# A minibinder against a Cystobacterineae STAS/SEC14 domain-containing protein

Target sequence: MAENLRTEYGFRLNAPGYITPAEAKAWFEDLRAKVAIKRGRPFGLMVDIRGQKANPPETQEIIKQAMGWLRQNGMVRSAVVLDSTVARLMMVRMAKQSGVYEWERYIDASKDSDWEHKAIDWITNATEPSKEEDAAA

Starting binder, 87 residues: SPDKVDLSDKDLEEVKNEVIEFARENRPEELFQKAKPLIKKLFKLLKNKADYESFMKVLQKIASIFKGVPQFAEYYEIFKMIHESRQ

Backbone model:
């Protein structure tokens, strides 16, 4: 089940597995309520989608709507933690369509043991995540 | 980076293999056996930077096999995105 957790940098969003449209709607409603507490102050996101499956079109539309809404409501940077090239492409496509792509970065935790530090560093300091694992390969 | 979806040949192979496994999990054996060579052909076309018409002909054949599998819609859009990024 998808969940939204408060963190020091903003929010941690965990979304493994298959997400039904009903689950996506409940998730976005919960997210809106939590973001409202920030009262327009800026925040960052860590979005953990390790183990996420391909989603049906209605779920995709809800996710894109949420991405755009988050950007309009104080999101400054997002780090997406994932574990496959397909997951990266899925998120890239949705981020481009929702207009958040420039402020989002993608970190493959299956290929980078330093993923959590890199994600937080992007969120808090705008440090580009190193592709050292790709360069070393 | 300007292309943001710059995919190595290794990345394309990983995506192809994941799509083949998706087909195995979501289609009966007869349809999987039809889909597998078409998926391989699609990724050969992507690797060789084939024109949009040739690519779309193969993609449409694959899509017809996945009628009734709504999760395929995301793969369909991803394949188009990969093709576009390689032009």
């Amino acid at each position: 089940m998808a969940e939204n957790l408060r963190t020091e940098y903003g929010f941690r969003l965990n979304a493994p597995g298959y997400i039904t449209p009903a689950e996506a709607k409940a998730w976005f409603e919960d997210l809106r309520a939590k973001v409202a507490i920030k009262r327009g102050r800026p925040f960052g996101l860590m979005v953990d989608i390790r183990g996420q499956k391909a989603n049906p079109p209605e779920t995709q539309e809800i996710i894109k709507q949420a991405m755009g809404w988050l950007r309009q409501n104080g999101m400054v940077r997002s780090a997406v933690v994932l574990d496959s090239t397909v997951a990266r492409l899925m998120m890239v496509r949705m981020a481009k369509q929702s207009g958040v792509y420039e402020w989002e970065r993608y970190i493959d935790a299956s290929k980078d043991s330093d993923w959590e530090h890199k994600a937080i560093d992007w969120i808090t300091n705008a440090t580009e995540p190193s592709k050292e694992e790709d360069a070393a390969a | 980076s300007p292309d943001k979806v710059d995919l190595s040949d290794k990345d394309l192979e990983e995506v192809k293999n994941e799509v083949i496994e998706f087909a195995r999990e979501n289609r009966p054996e007869e349809l999987f056996q039809k889909a597998k060579p078409l998926i391989k052909k699609l990724f050969k076309l992507l690797k060789n930077k084939a024109d949009y018409e040739s690519f779309m002909k193969v993609l449409q054949k694959i899509a017809s096999i996945f009628k009734g599998v709504p999760q395929f819609a995301e793969y369909y859009e991803i394949f188009k995105m990969i093709h576009e990024s390689r032009q």

The site on this STAS/SEC14 domain-containing protein centred on a helix bearing Thr85, Val86, Arg88, Leu89 and Met90, flanked by the target's Tyr18, Lys111 and the stretch from Lys53 to Gln60. The binder met it with its N-terminal loop, helix 1 and helix 4.

All structures and binding outcomes were computed, not measured. Each mutant was made from the running best and compared with it.

## Helices 1 and 4

The first mutant had phenylalanine in place of Ile78, a helix 4 residue that rested against target Leu89 and Met90. Judged against the starting design, it conferred improved predicted binding and became the running best. The ring kept both contacts and also reached target Val86, suggesting that it covered this hydrophobic patch more fully.

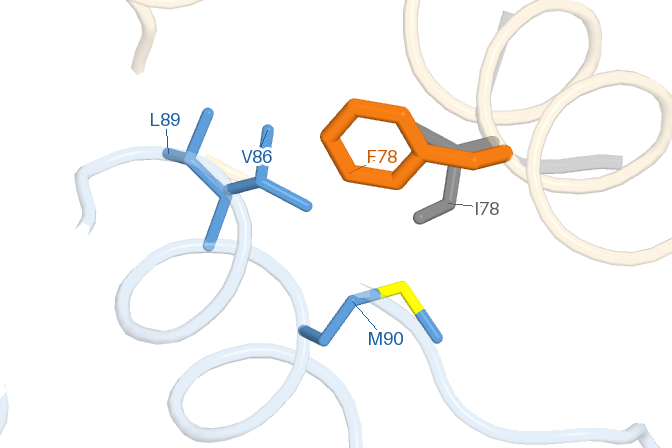
Phenylalanine (orange) in place of Ile78 (gray), with target Val86, Leu89 and Met90 (blue) and the old binder laid onto the new pose. The close-ups each come from a single predicted structure, whose polar contacts are dashed; a bond that most other predictions lack is treated as absent in the text.

In helix 1, leucine in place of Asp11 came with lysine in place of Glu14. Both acids had touched target Thr85, with Asp11 forming a salt bridge to Arg88 and Glu14 to Lys111. This mutant was predicted to bind far more loosely and was dropped. The binder shifted, Leu11 only grazed target Leu89 and Asp134, and Lys14 sat near the like charge of target Lys111. Lost salt bridges and repulsion probably contributed, though neither replacement was isolated.

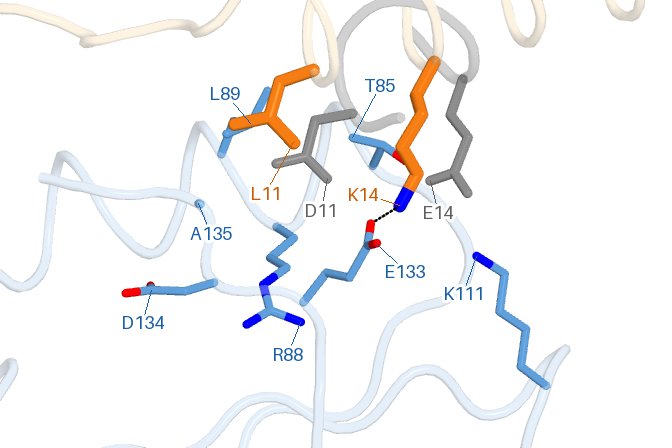
Leucine in place of Asp11 and lysine in place of Glu14, near target Thr85, Arg88, Leu89 and Lys111.

Next, arginine in place of Glu14, the partner of target Thr85 and Lys111, was paired with isoleucine in place of Phe78, which covered target Val86, Leu89 and Met90. The model said the pair weakened the interface, so it was not kept. Arg14 lay against the positive target Lys111, and Ile78 fell short of Val86. Undoing the earlier gain could explain the result, leaving arginine's share uncertain.

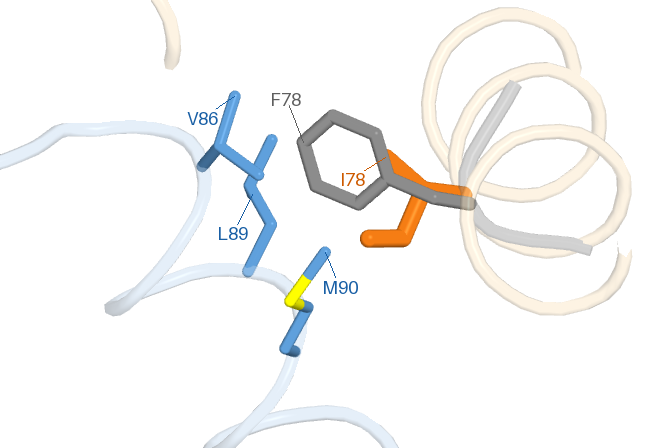
Isoleucine in place of Phe78, with target Val86, Leu89 and Met90 and the old binder laid onto the new pose.

Another mutant carried threonine in place of Val15 and histidine in place of Glu18. Val15 had touched target Thr85 and Val86, while Glu18 hydrogen-bonded to their backbone and to Ser84. Versus the running best, the mutant bound far worse in the model and was set aside. Both new side chains touched only target Val86, and binder Asp11 lost its salt bridge. A carboxylate suits the exposed backbone amides at the start of a helix, so losing Glu18 was a plausible cause, although threonine may also have mattered.

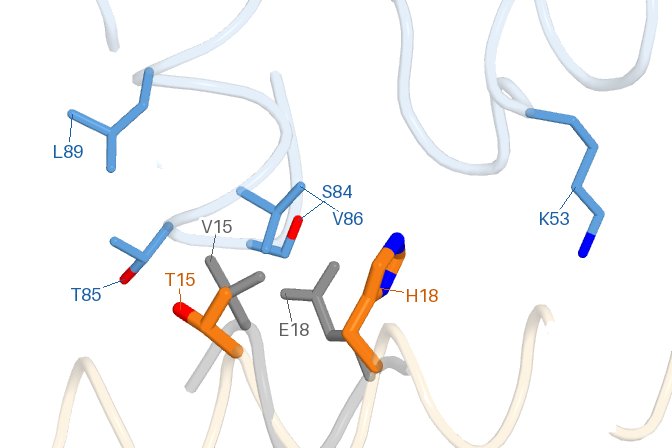
Threonine in place of Val15 and histidine in place of Glu18, near target Ser84, Thr85 and Val86.

## The N-terminal loop

Aspartate in place of Leu7 changed a residue that leaned on target Leu89. Judged against the running best, it conferred diminished predicted binding and was dropped. Asp7 still touched Leu89, but a charged group was probably a poor partner for that nonpolar side chain.

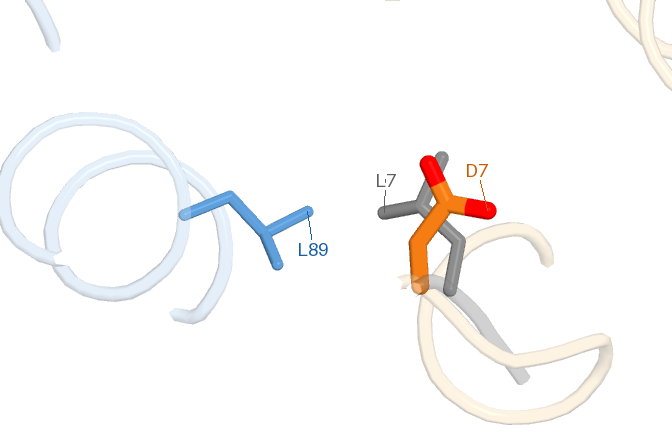
Aspartate in place of Leu7, beside target Leu89.

Leucine was then tried in place of Asp3, which hydrogen-bonded to target Gln97. This binder was predicted to hold the target more loosely and was not kept. Leu3 lay against Gln97 without the hydrogen bond, though the contacts alone did not establish why it fared worse.

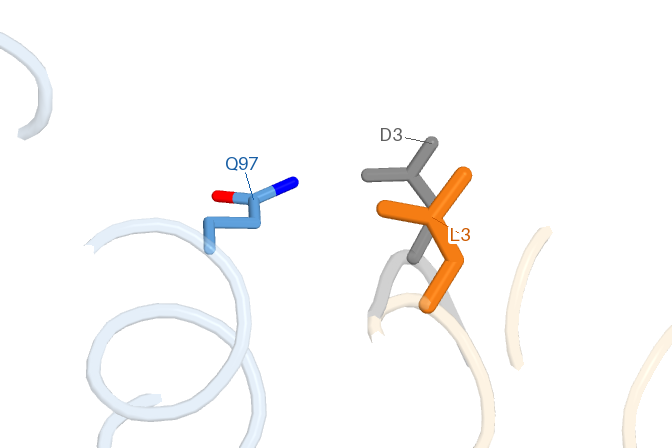
Leucine in place of Asp3, beside target Gln97.

Valine in place of Leu7 revisited the contact with target Leu89. The model said it strengthened the interface, and this mutant became the running best. Val7 kept the contact, while binder Val5 lost its own with Leu89. Staying nonpolar probably suited the position, but the contacts did not explain valine's advantage over leucine.

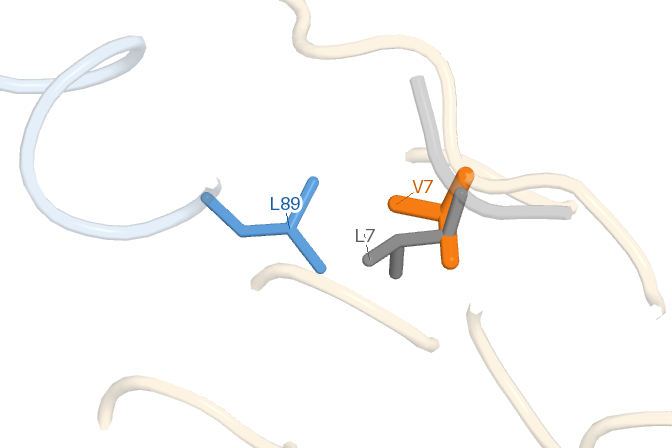
Valine in place of Leu7, beside target Leu89.

## The charged residues of helix 1

One mutant combined leucine in place of Asp11 with leucine in place of Glu18. Asp11 had engaged target Thr85 and Arg88, and Glu18 the target stretch from Ser84 to Val86. Versus the running best, it was predicted to bind far worse and was discarded. The model could not place the binder reliably, so no new contacts could be read. Removing both sets of polar interactions may have left helix 1 without an anchor.

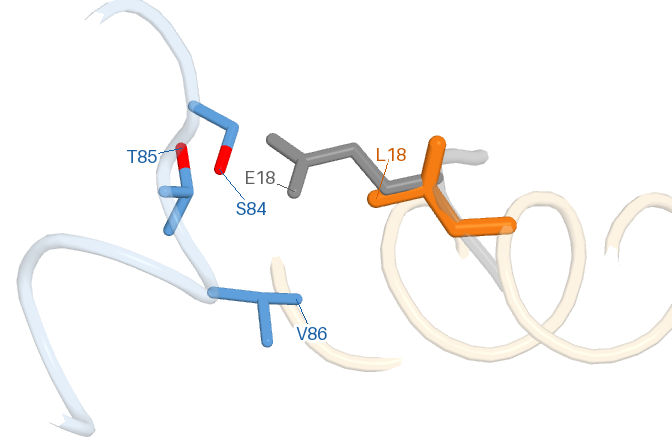
Leucine in place of Glu18, with target Ser84, Thr85 and Val86.

The same acids, with the same partners, were changed again, to tyrosine in place of Asp11 and serine in place of Glu18. Judged against the running best, the pair conferred greatly diminished predicted binding and was dropped. Tyr11 touched target Thr85 and hydrogen-bonded to Arg88, while Ser18 touched only Val86. The binder shifted, and its Glu14 lost the salt bridge to target Lys111. These neutral side chains apparently could not together stand in for the carboxylates.

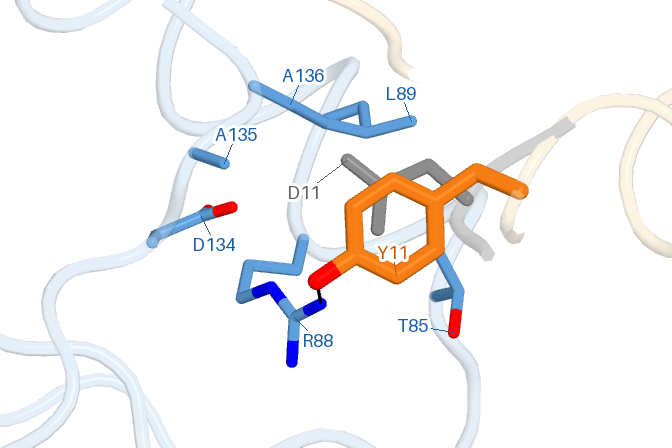
Tyrosine in place of Asp11, near target Thr85, Arg88 and Leu89.

Histidine in place of Lys10 altered a residue with no consistent target contact. The mutant was expected to bind much like the running best, which stayed unchanged. His10 merely brushed target Lys111, probably too lightly to matter.

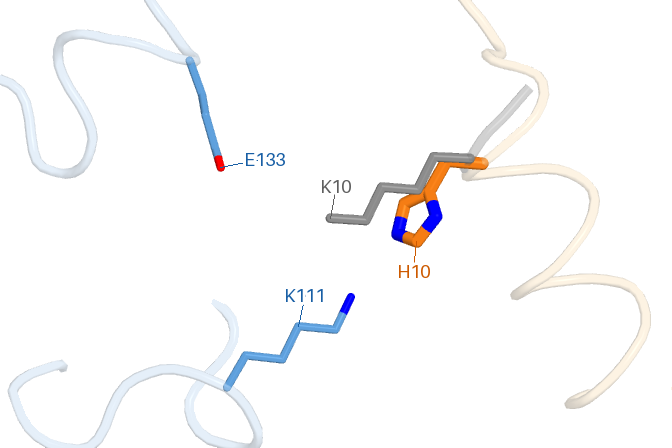
Histidine in place of Lys10, with target Lys111 and Glu133.

## The rim and centre of the interface

Tyrosine was tried in place of Asp3, which by then simply rested against target Gln97. The model said this left the interface about as strong, and it was not adopted. Tyr3 reached target Lys96 as well as Gln97, suggesting that extra contact at this edge was worth little.

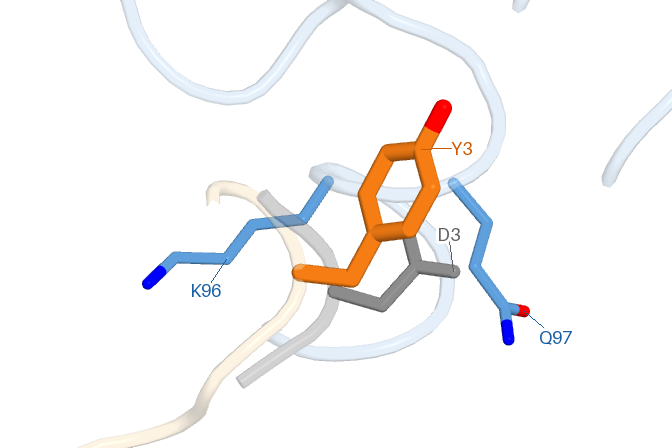
Tyrosine in place of Asp3, with target Lys96 and Gln97.

Alanine in place of Val15 came with glycine in place of Glu74. Val15 had touched target Thr85 and Val86. Glu74, in helix 4, had lain against target Ala54, Asn55, Gln60 and Met90 and hydrogen-bonded to the Asn55 backbone. Versus the running best, the mutant was predicted to bind better, and both replacements were carried forward. The small residues only skimmed the target, but contacts appeared elsewhere: binder Asp11 and Met81 met target Leu89, and binder Glu77 met target Pro57. Less bulk may have let the helices settle closer, though neither replacement could be credited alone.

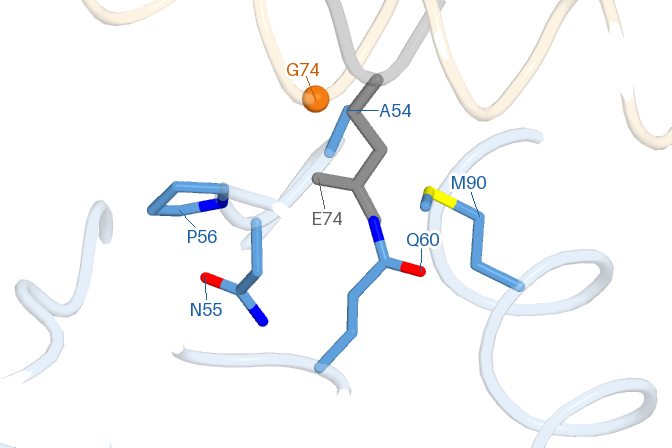
Glycine in place of Glu74, near target Ala54, Asn55, Gln60 and Met90.

Phenylalanine in place of Ser8 changed a loop residue that grazed target Ala136. Judged against the running best, it conferred essentially no change in predicted binding and was not kept. The ring found no lasting partner, which probably explained its lack of effect.

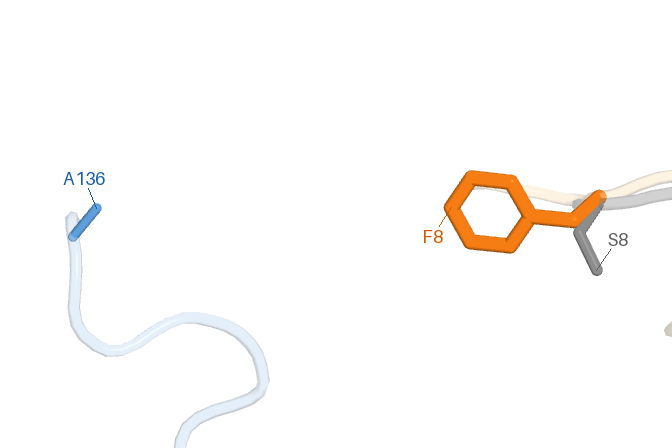
Phenylalanine in place of Ser8, with target Ala136.

Glycine in place of Asp3 removed the side chain resting on target Gln97. In the model, this binder held the target about as tightly as the running best, which was retained. Gly3 lightly touched target Arg93, Lys96 and Gln97, and binder Glu77 gained a salt bridge to Arg93. The aspartate thus seemed dispensable in this background.

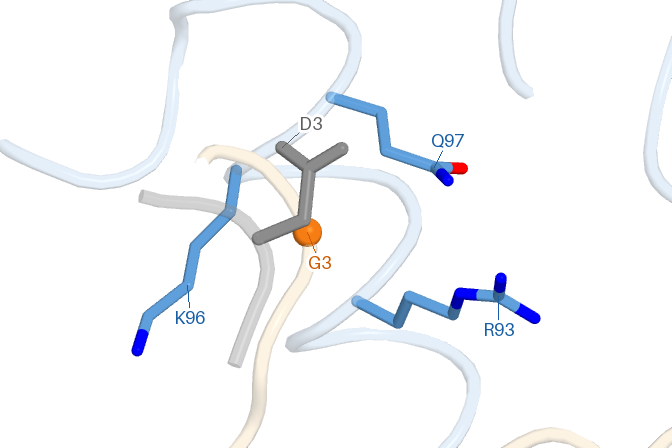
Glycine in place of Asp3, with target Arg93, Lys96 and Gln97.

Tryptophan was tried in place of Ala15, which just reached target Val86. The model said it greatly weakened the interface, so alanine stayed. Trp15 pressed against target Val86 and Leu89, while binder Glu18 lost its packing against Val86, and binder Asp11 and Met81 lost theirs against Leu89. The large ring probably crowded its neighbours away from the target helix.

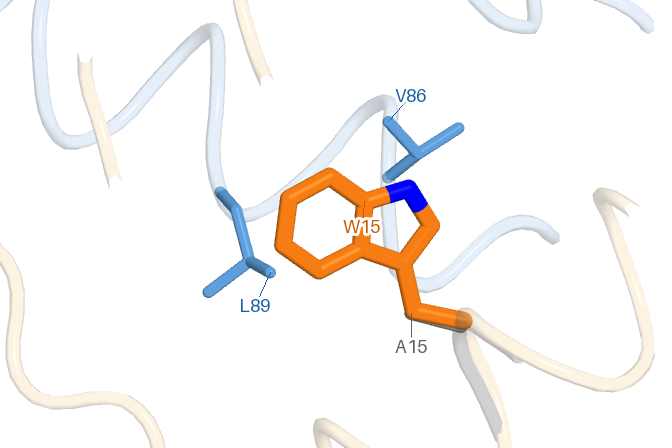
Tryptophan in place of Ala15, with target Val86 and Leu89.

Threonine in place of Ser8, which grazed target Ala136, was combined with lysine in place of Gln71, which lay against target Tyr18. Versus the running best, the mutant was predicted to bind about equally well and was not adopted. Thr8 made no persistent contact and Lys71 still lay against Tyr18, suggesting that either long side chain could supply that contact.

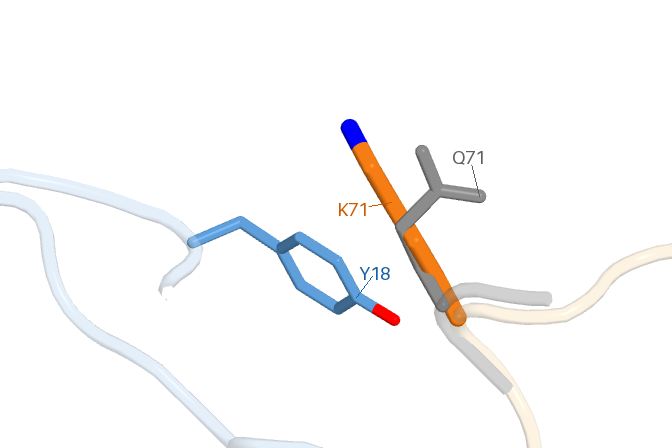
Lysine in place of Gln71, beside target Tyr18.

## The whole interface

The overall best design had valine in place of Leu7, alanine in place of Val15, glycine in place of Glu74 and phenylalanine in place of Ile78. It was predicted to bind far better than the start, with a confidently modelled interface.

Final binder: SPDKVDVSDKDLEEAKNEVIEFARENRPEELFQKAKPLIKKLFKLLKNKADYESFMKVLQKIASIFKGVPQFAGYYEFFKMIHESRQ

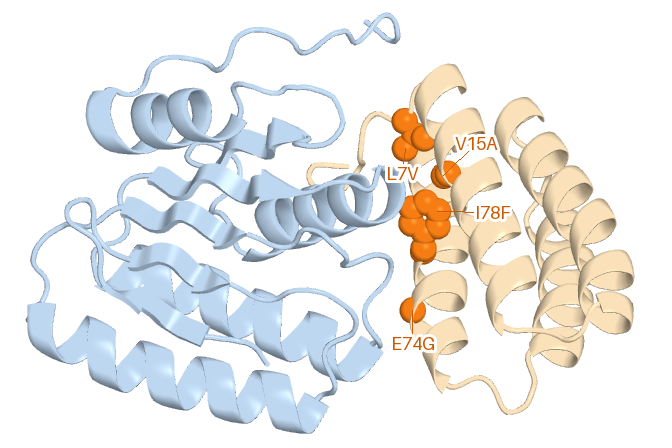
The final complex, with the target pale blue, the binder pale orange and the side chains that differ from the start as orange spheres.

The predictions favored nonpolar cover for the target's Val86, Leu89 and Met90, supplied by an aromatic ring at binder position 78, Met81 beside it and a compact hydrophobic residue at position 7. They also favored keeping the acids of helix 1: Asp11 facing target Arg88, Glu14 facing target Thr85 and Lys111, and Glu18 at the start of the target helix. Those acids were only ever changed in double mutants, so their individual worth remained uncertain.

Small residues at binder positions 15 and 74 were favored as a pair. Positions 8, 10 and 71 tolerated the replacements tried, as did position 3 apart from leucine. The predictions argued against bulk at position 15, a negative charge at position 7, a positive charge facing target Lys111, and giving up the helix 1 carboxylates.